# Substitutions in a minibinder against a CesT-family chaperone

A proline at the foot of an exposed strand was the landmark of this binding site, with nonpolar patches and acidic side chains close by. The target was a Tir chaperone protein (CesT) family protein from an unclassified Roseateles, possibly just one domain of it, and the binder was a 78-residue minibinder. All structures and binding effects here were computed, not measured.

Target sequence: MSDYDRLIQEFCSLAGLPDAKAIGTGSPIEVDGVTCSVTPNRQRPAEALVVYVEFGGVPSGREAEIHAELLSQNYLGSPDSGVIFGYSALTQRVICMQQLTTAELTGQRLIDVLHHIASKAEEWRRTYFLKPKEDVRPALSGSLSGGARALLGSRELGSRGA

Starting binder sequence: GIFAVNYGDNFPARVERDGDGYVITVQLLAIVFRYRVTVDEDGEFTVTPIDDDEDAKEFLEENRDAIIERVREYIAAQ

Predicted structure:
Amino acid sequence: MSDYDRLIQEFCSLAGLPDAKAIGTGSPIEVDGVTCSVTPNRQRPAEALVVYVEFGGVPSGREAEIHAELLSQNYLGSPDSGVIFGYSALTQRVICMQQLTTAELTGQRLIDVLHHIASKAEEWRRTYFLKPKEDVRPALSGSLSGGARALLGSRELGSRGA
Amino acid sequence: GIFAVNYGDNFPARVERDGDGYVITVQLLAIVFRYRVTVDEDGEFTVTPIDDDEDAKEFLEENRDAIIERVREYIAAQ
Repeated sequence: MSDYDRLIQEFCSLAGLPDAKAIGTGSPIEVDGVTCSVTPNRQRPAEALVVYVEFGGVPSGREAEIHAELLSQNYLGSPDSGVIFGYSALTQRVICMQQLTTAELTGQRLIDVLHHIASKAEEWRRTYFLKPKEDVRPALSGSLSGGARALLGSRELGSRGA
Repeated sequence: GIFAVNYGDNFPARVERDGDGYVITVQLLAIVFRYRVTVDEDGEFTVTPIDDDEDAKEFLEENRDAIIERVREYIAAQ
């Protein structure tokens, strides 16, 4: 029995999952509403495994800023060292991946890793890891997209609001 | 909580034209199954796993109709 098989059996026993063989070959699970899976690393299956966590879709019109932040985290900024963000063109969803050393894990540690990344997925779904939009003063003249009507009535309403 | 996931017939998949036939790629997050699909002159579908993968064969046996339907949807959208 490989270290990986033993890890997955312990994980499934602790989590109450009935089919360790299926889970260990990558069959998907749901962790706190987040789809995840675990597989051996393809290149080094005796030594490493990969955790996959589905973060979700990217809102239309915000792709550039969201993808740029994820690329930045891949490069320098990830607080969860060892995660990589990718994009599935098939599902149009952001996927988070983490490689782990199998011998360093217990079933409980794997549960803890999954909950941690799933919580980051839920945070991402709310924030996309972007900073809140800065509050800027209303542009008194810069919002004059509608021509002549700007002369009178619209001054008292619109862009001065907060 | 942690639970097993079952997509039923709604599994993620993509169909692409490949020569005179099609390839459907099924992606269950970390699992990828690929099938070659052809349609004969009588409209009969043949679906064959591309990779020598026992799990892909089992998935095909359990999901043949859903796989074919995804290919039909692709063909109709062309």

In the starting model, binder G1, F3 and V5 paired through backbone hydrogen bonds with target D32, E30 and that proline, P28. Binder I2 sat among target A15, L17, I29, V31, I111 and H115. Binder L29 lay against the target's sheet, while binder R14, T25 and Q27 gathered around target S88 and L90.

## L29N and I31S

The first variant combined L29N with I31S, and its predicted binding was far weaker than that of the starting design. L29, in a binder loop, had rested against target T35, C36, Y52, E54 and I95, while I31, on the following strand, only grazed target T25. With both made polar, the binder could not be placed reliably. Losing the leucine seemed the likelier cause, though the pair could not separate the effects. Neither substitution was kept.

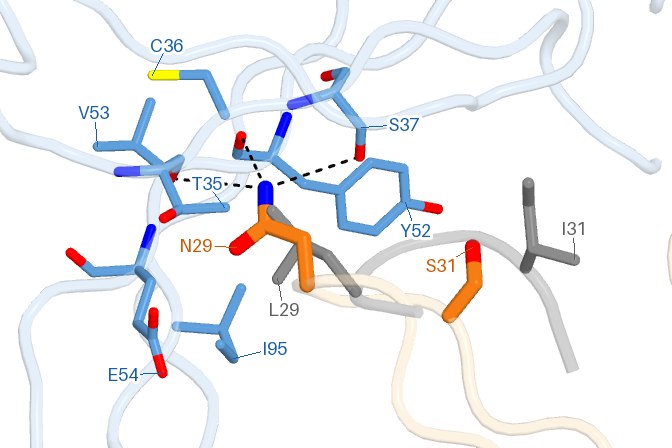
L29N and I31S near target T35, C36, Y52, E54 and I95, with old side chains in gray, new ones in orange and target residues in blue. Here and below, any dashes link polar atoms that lie close in one sampled model; the discussion ignores those that don't recur across predictions.

## G1S

G1S, at the binder's N-terminus, was predicted to improve binding and gave the best design so far. Serine made the same backbone hydrogen bonds to target D32 as glycine, so the contacts did not explain the gain. Serine is less flexible and may have steadied the end of the paired segment.

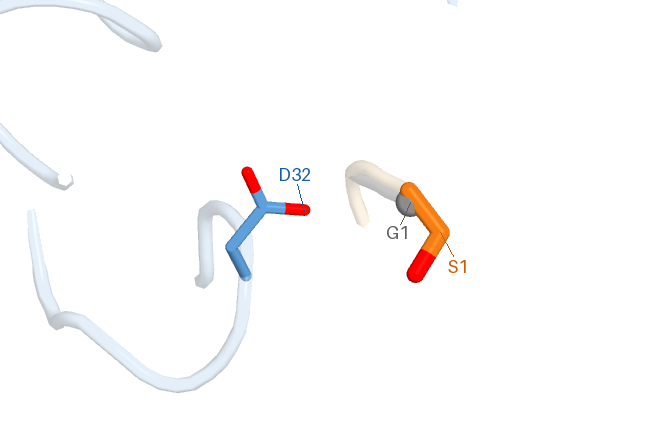
G1S beside target D32.

## F3R

F3R was predicted to be harmless but no improvement, so F3 stayed. On the binder's first strand, arginine preserved the backbone pairing with target E30 and added packing and a salt bridge to it. An exposed salt bridge often gains little over leaving both charges in water, which may explain the tie.

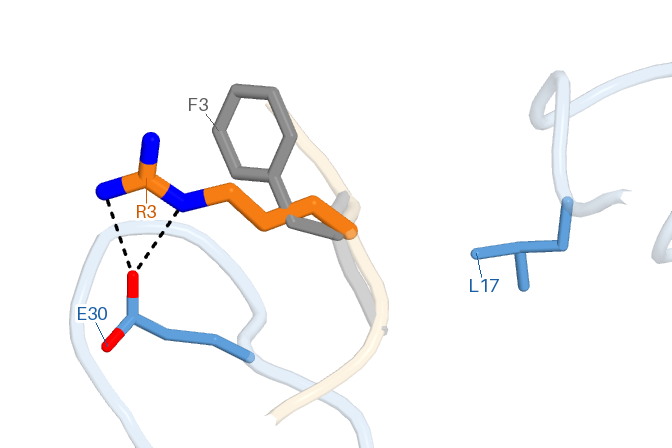
F3R with target L17 and E30.

## Y7F and R14Q

The variant carrying Y7F and R14Q scored below the best design so far and was dropped. Binder loop residue 7 still leaned on target P28, and strand residue 14 still met target L90. One substitution removed a hydroxyl and the other a positive charge, but the unchanged contacts did not reveal which mattered.

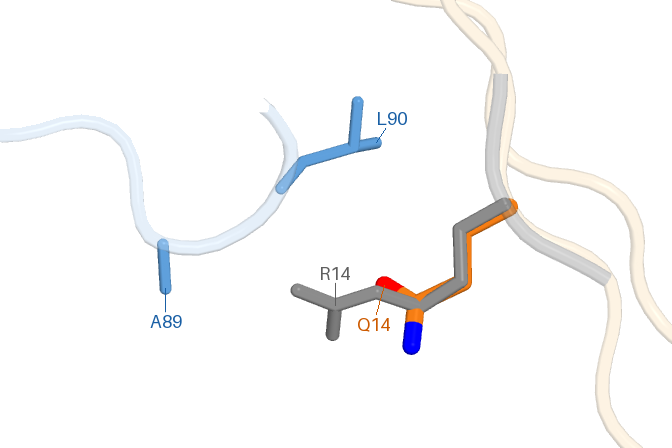
R14Q next to target A89 and L90.

## V5N

With V5N, predicted affinity was much lower, and valine was retained. Just past the binder's first strand, V5 had covered target P28, I29 and E30. Asparagine kept the backbone bond to P28 and the contact with I29, and gained a hydrogen bond to target T35, but lost the packing against P28 and E30. The new bond apparently could not repay the loss of nonpolar surface.

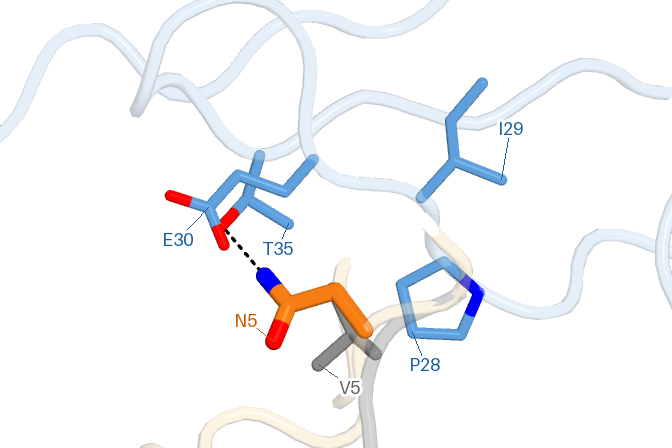
V5N among target P28, I29, E30 and T35.

## V5T

V5T was predicted to impair binding severely and was discarded. Threonine has nearly the shape of valine, and it kept the backbone bond as well as the contacts with target P28, I29 and E30. That pointed to chemistry: a hydroxyl in place of a methyl is costly to shield from water without a bonding partner. Together with V5N, it suggested that polar groups close to the backbone were unwelcome here.

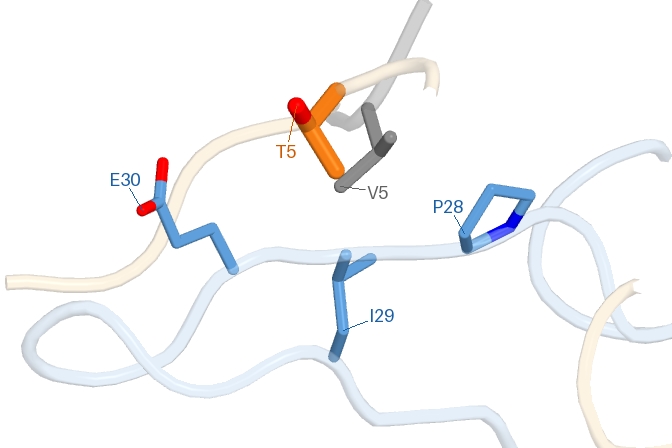
V5T against target P28, I29 and E30.

## L29K and A30G

Pairing L29K with A30G gave a variant that scored far below the best design so far, which stayed unchanged. Binder L29 had covered the target's sheet, while A30 touched target Y52 and hydrogen-bonded through its backbone to target R42. The variant had no dependable binding geometry. A charge on the leucine's patch, a loop loosened by glycine, or both could have been responsible.

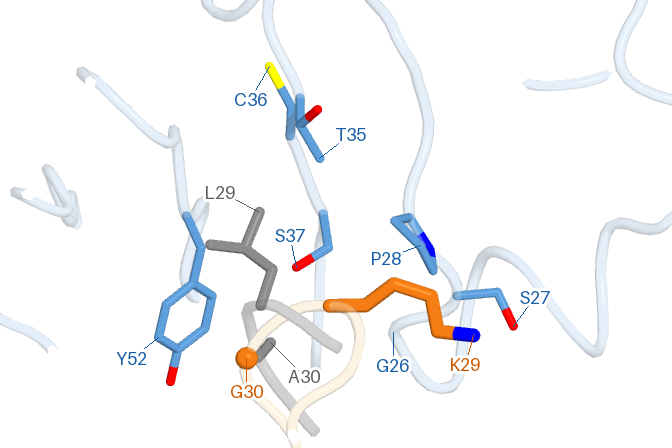
L29K and A30G laid onto the earlier design's pose, near target P28, T35, C36, S37 and Y52.

## L28Q

L28Q, at the end of the binder's third strand, was predicted to be harmful and was not adopted. Leucine had only brushed target G26 and P28, whereas glutamine made fuller contact with P28. The interface therefore did not explain the loss; perhaps leucine helped support the binder's own fold.

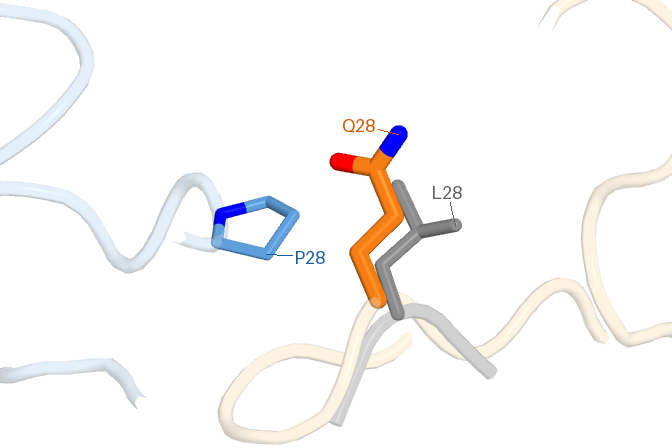
L28Q beside target P28.

## A13E

Predicted binding was weaker with A13E, so alanine remained on the binder's second strand. Both residues made only glancing contact with target L90, leaving no clear explanation. A carboxylate may have been poorly suited to the edge of this nonpolar contact.

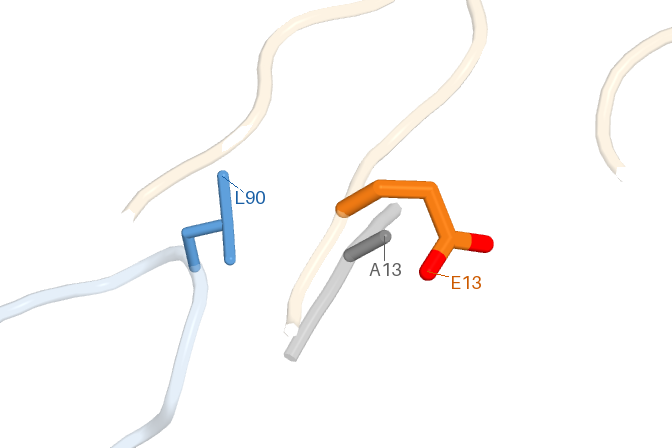
A13E near target L90.

## D55Q

D55Q scored above the best design so far and was carried forward alongside G1S. From the binder's first helix, aspartate had scarcely reached target T25, but glutamine formed a hydrogen bond with it. Binder L28 also settled against target P28. Glutamine is longer, neutral and able to donate hydrogen bonds as well as accept them, which plausibly helped it bridge the gap.

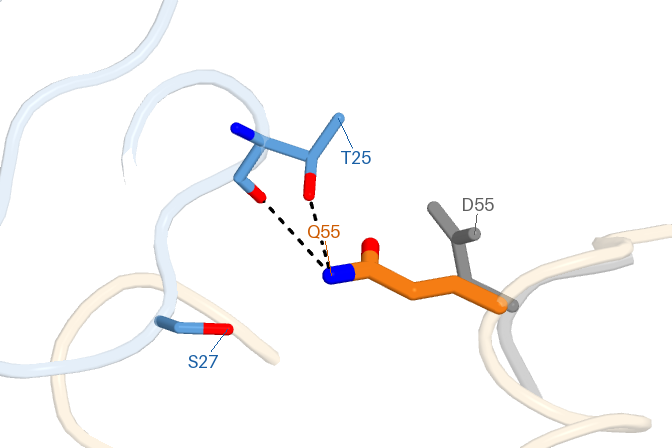
D55Q with target T25 and S27.

## Q27M

Q27M lowered predicted affinity and was set aside. On the binder's third strand, glutamine had hydrogen-bonded to target S88 while lying against target L90. Methionine kept the L90 contact and reached target T91, but gave up the bond. The polar link was seemingly worth more than the extra packing.

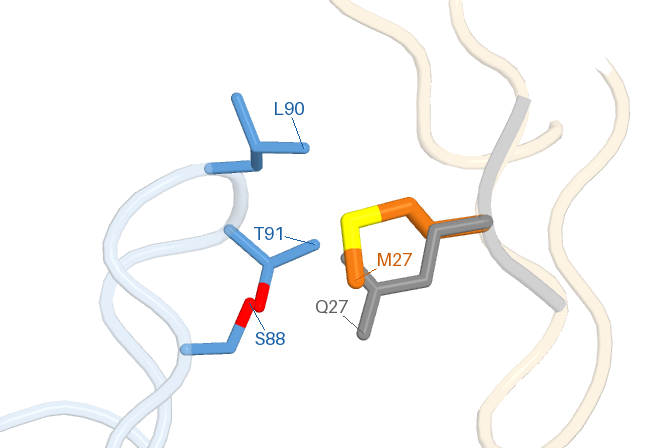
Q27M among target S88, L90 and T91.

## L29D

L29D was predicted to be very harmful, and leucine stayed. Its contacts with target T35, C36, Y52 and I95 gave way to a model with no trustworthy placement of the binder. As a lone substitution, this showed that position 29 mattered in its own right. Aspartate is short and strongly hydrated, so it probably could not stand in for leucine's nonpolar surface, and nearby target E54 may have repelled it.

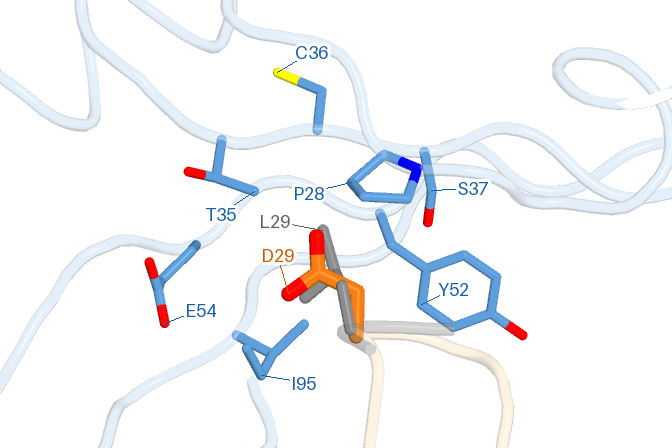
L29D facing target T35, C36, S37, Y52, E54 and I95.

## Q55A

Q55A was predicted to impair binding, so glutamine was retained. Alanine lost the hydrogen bond to target T25 and made no lasting contact with the target. This supported the idea that D55Q had helped by supplying a bond, beyond any benefit from removing a negative charge.

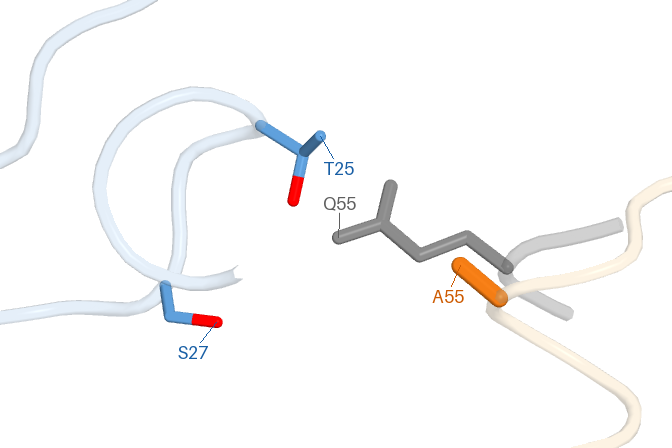
Q55A opposite target T25 and S27.

## A4V and V5K

With A4V and V5K together, predicted binding was stronger, and the variant became the best design so far. On the binder's first strand, A4 had only skimmed target L17, P28 and I29, whereas V4 rested against target P18. Binder K5 kept the backbone bond to P28, lay along target P28, I29 and T35, and added a salt bridge to target E30 and a hydrogen bond to T35. Binder L29 also picked up contacts with target S37 and E54.

Lysine's hydrocarbon stem may have done valine's job while carrying the charge out to polar partners, something the short asparagine and threonine could not do. Neither substitution was tested alone, however, so the credit belonged to the pair.

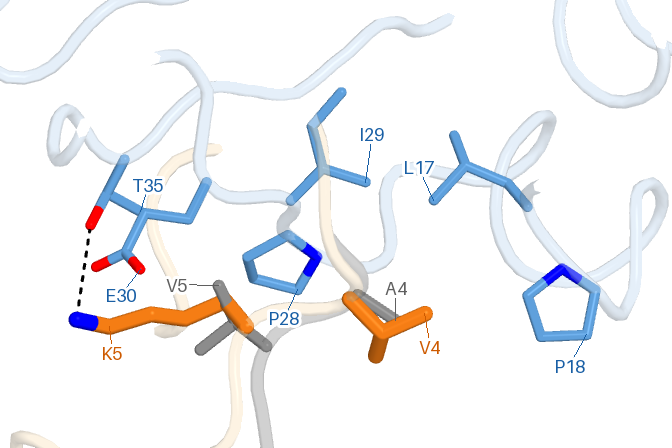
A4V and V5K with target L17, P18, P28, I29, E30 and T35.

## F3M

F3M left predicted affinity about the same and was not carried forward. Methionine maintained the backbone pairing with target E30. Nearby, binder K5 gained packing against E30, while binder I2 lost contact with target I29. As with F3R, position 3 appeared to contribute mainly through its backbone.

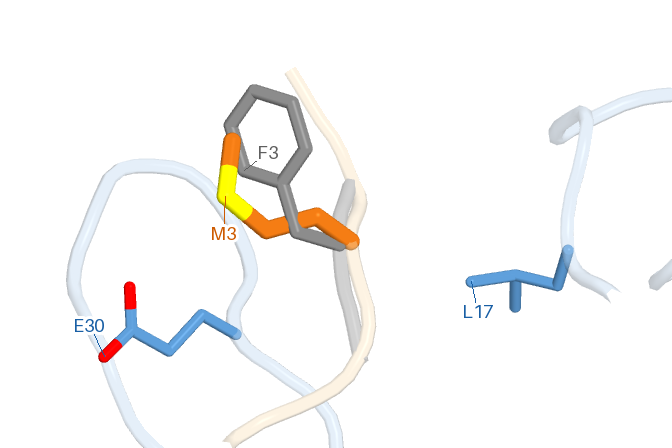
F3M near target L17 and E30.

## L29S and A30L

The combination of L29S and A30L scored far below the best design so far and was rejected. Serine hydrogen-bonded to target S37 but surrendered the leucine's packing across target T35, C36, S37, Y52, E54 and I95. The new L30 met target Y52, as alanine had, and binder Q27 gained contact with target T91. A leucine one position along apparently could not replace the one at 29, though L30 may also have carried a cost of its own.

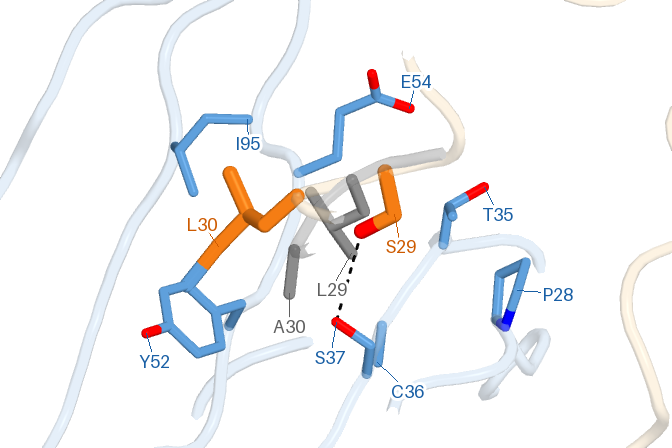
L29S and A30L against target T35, C36, S37, Y52, E54 and I95.

## The final design

The overall best design carried G1S, A4V, V5K and D55Q. Its predicted binding was far stronger than that of the starting design, and its interface was modelled with confidence.

Final binder sequence: SIFVKNYGDNFPARVERDGDGYVITVQLLAIVFRYRVTVDEDGEFTVTPIDDDEQAKEFLEENRDAIIERVREYIAAQ

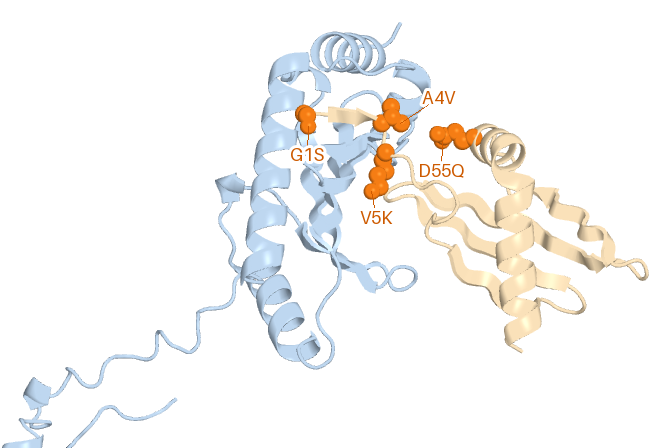
The whole final complex, with the target in pale blue, the binder in pale orange and the side chains changed from the start as orange spheres.

## What this target wanted from a binder

The predictions favored a binder that paired its N-terminal backbone with target P28, E30 and D32 and set a leucine at position 29 on the sheet around target Y52 and I95. Along the paired segment, they preferred serine to glycine at position 1 and accepted phenylalanine, arginine or methionine at 3. They favored valine at 4 together with lysine at 5, reaching target P18 and E30 respectively. Binder I2 occupied a largely nonpolar pocket, although it was never varied.

Elsewhere, the predictions favored glutamines at binder positions 27 and 55, hydrogen-bonded to target S88 and T25, and favored keeping binder A13, L28 and the Y7 and R14 pair. The clearest things to avoid were short polar side chains at position 5 and polar or charged replacements for L29. At both sites, a new hydrogen bond did not rescue predicted binding when nonpolar packing was lost.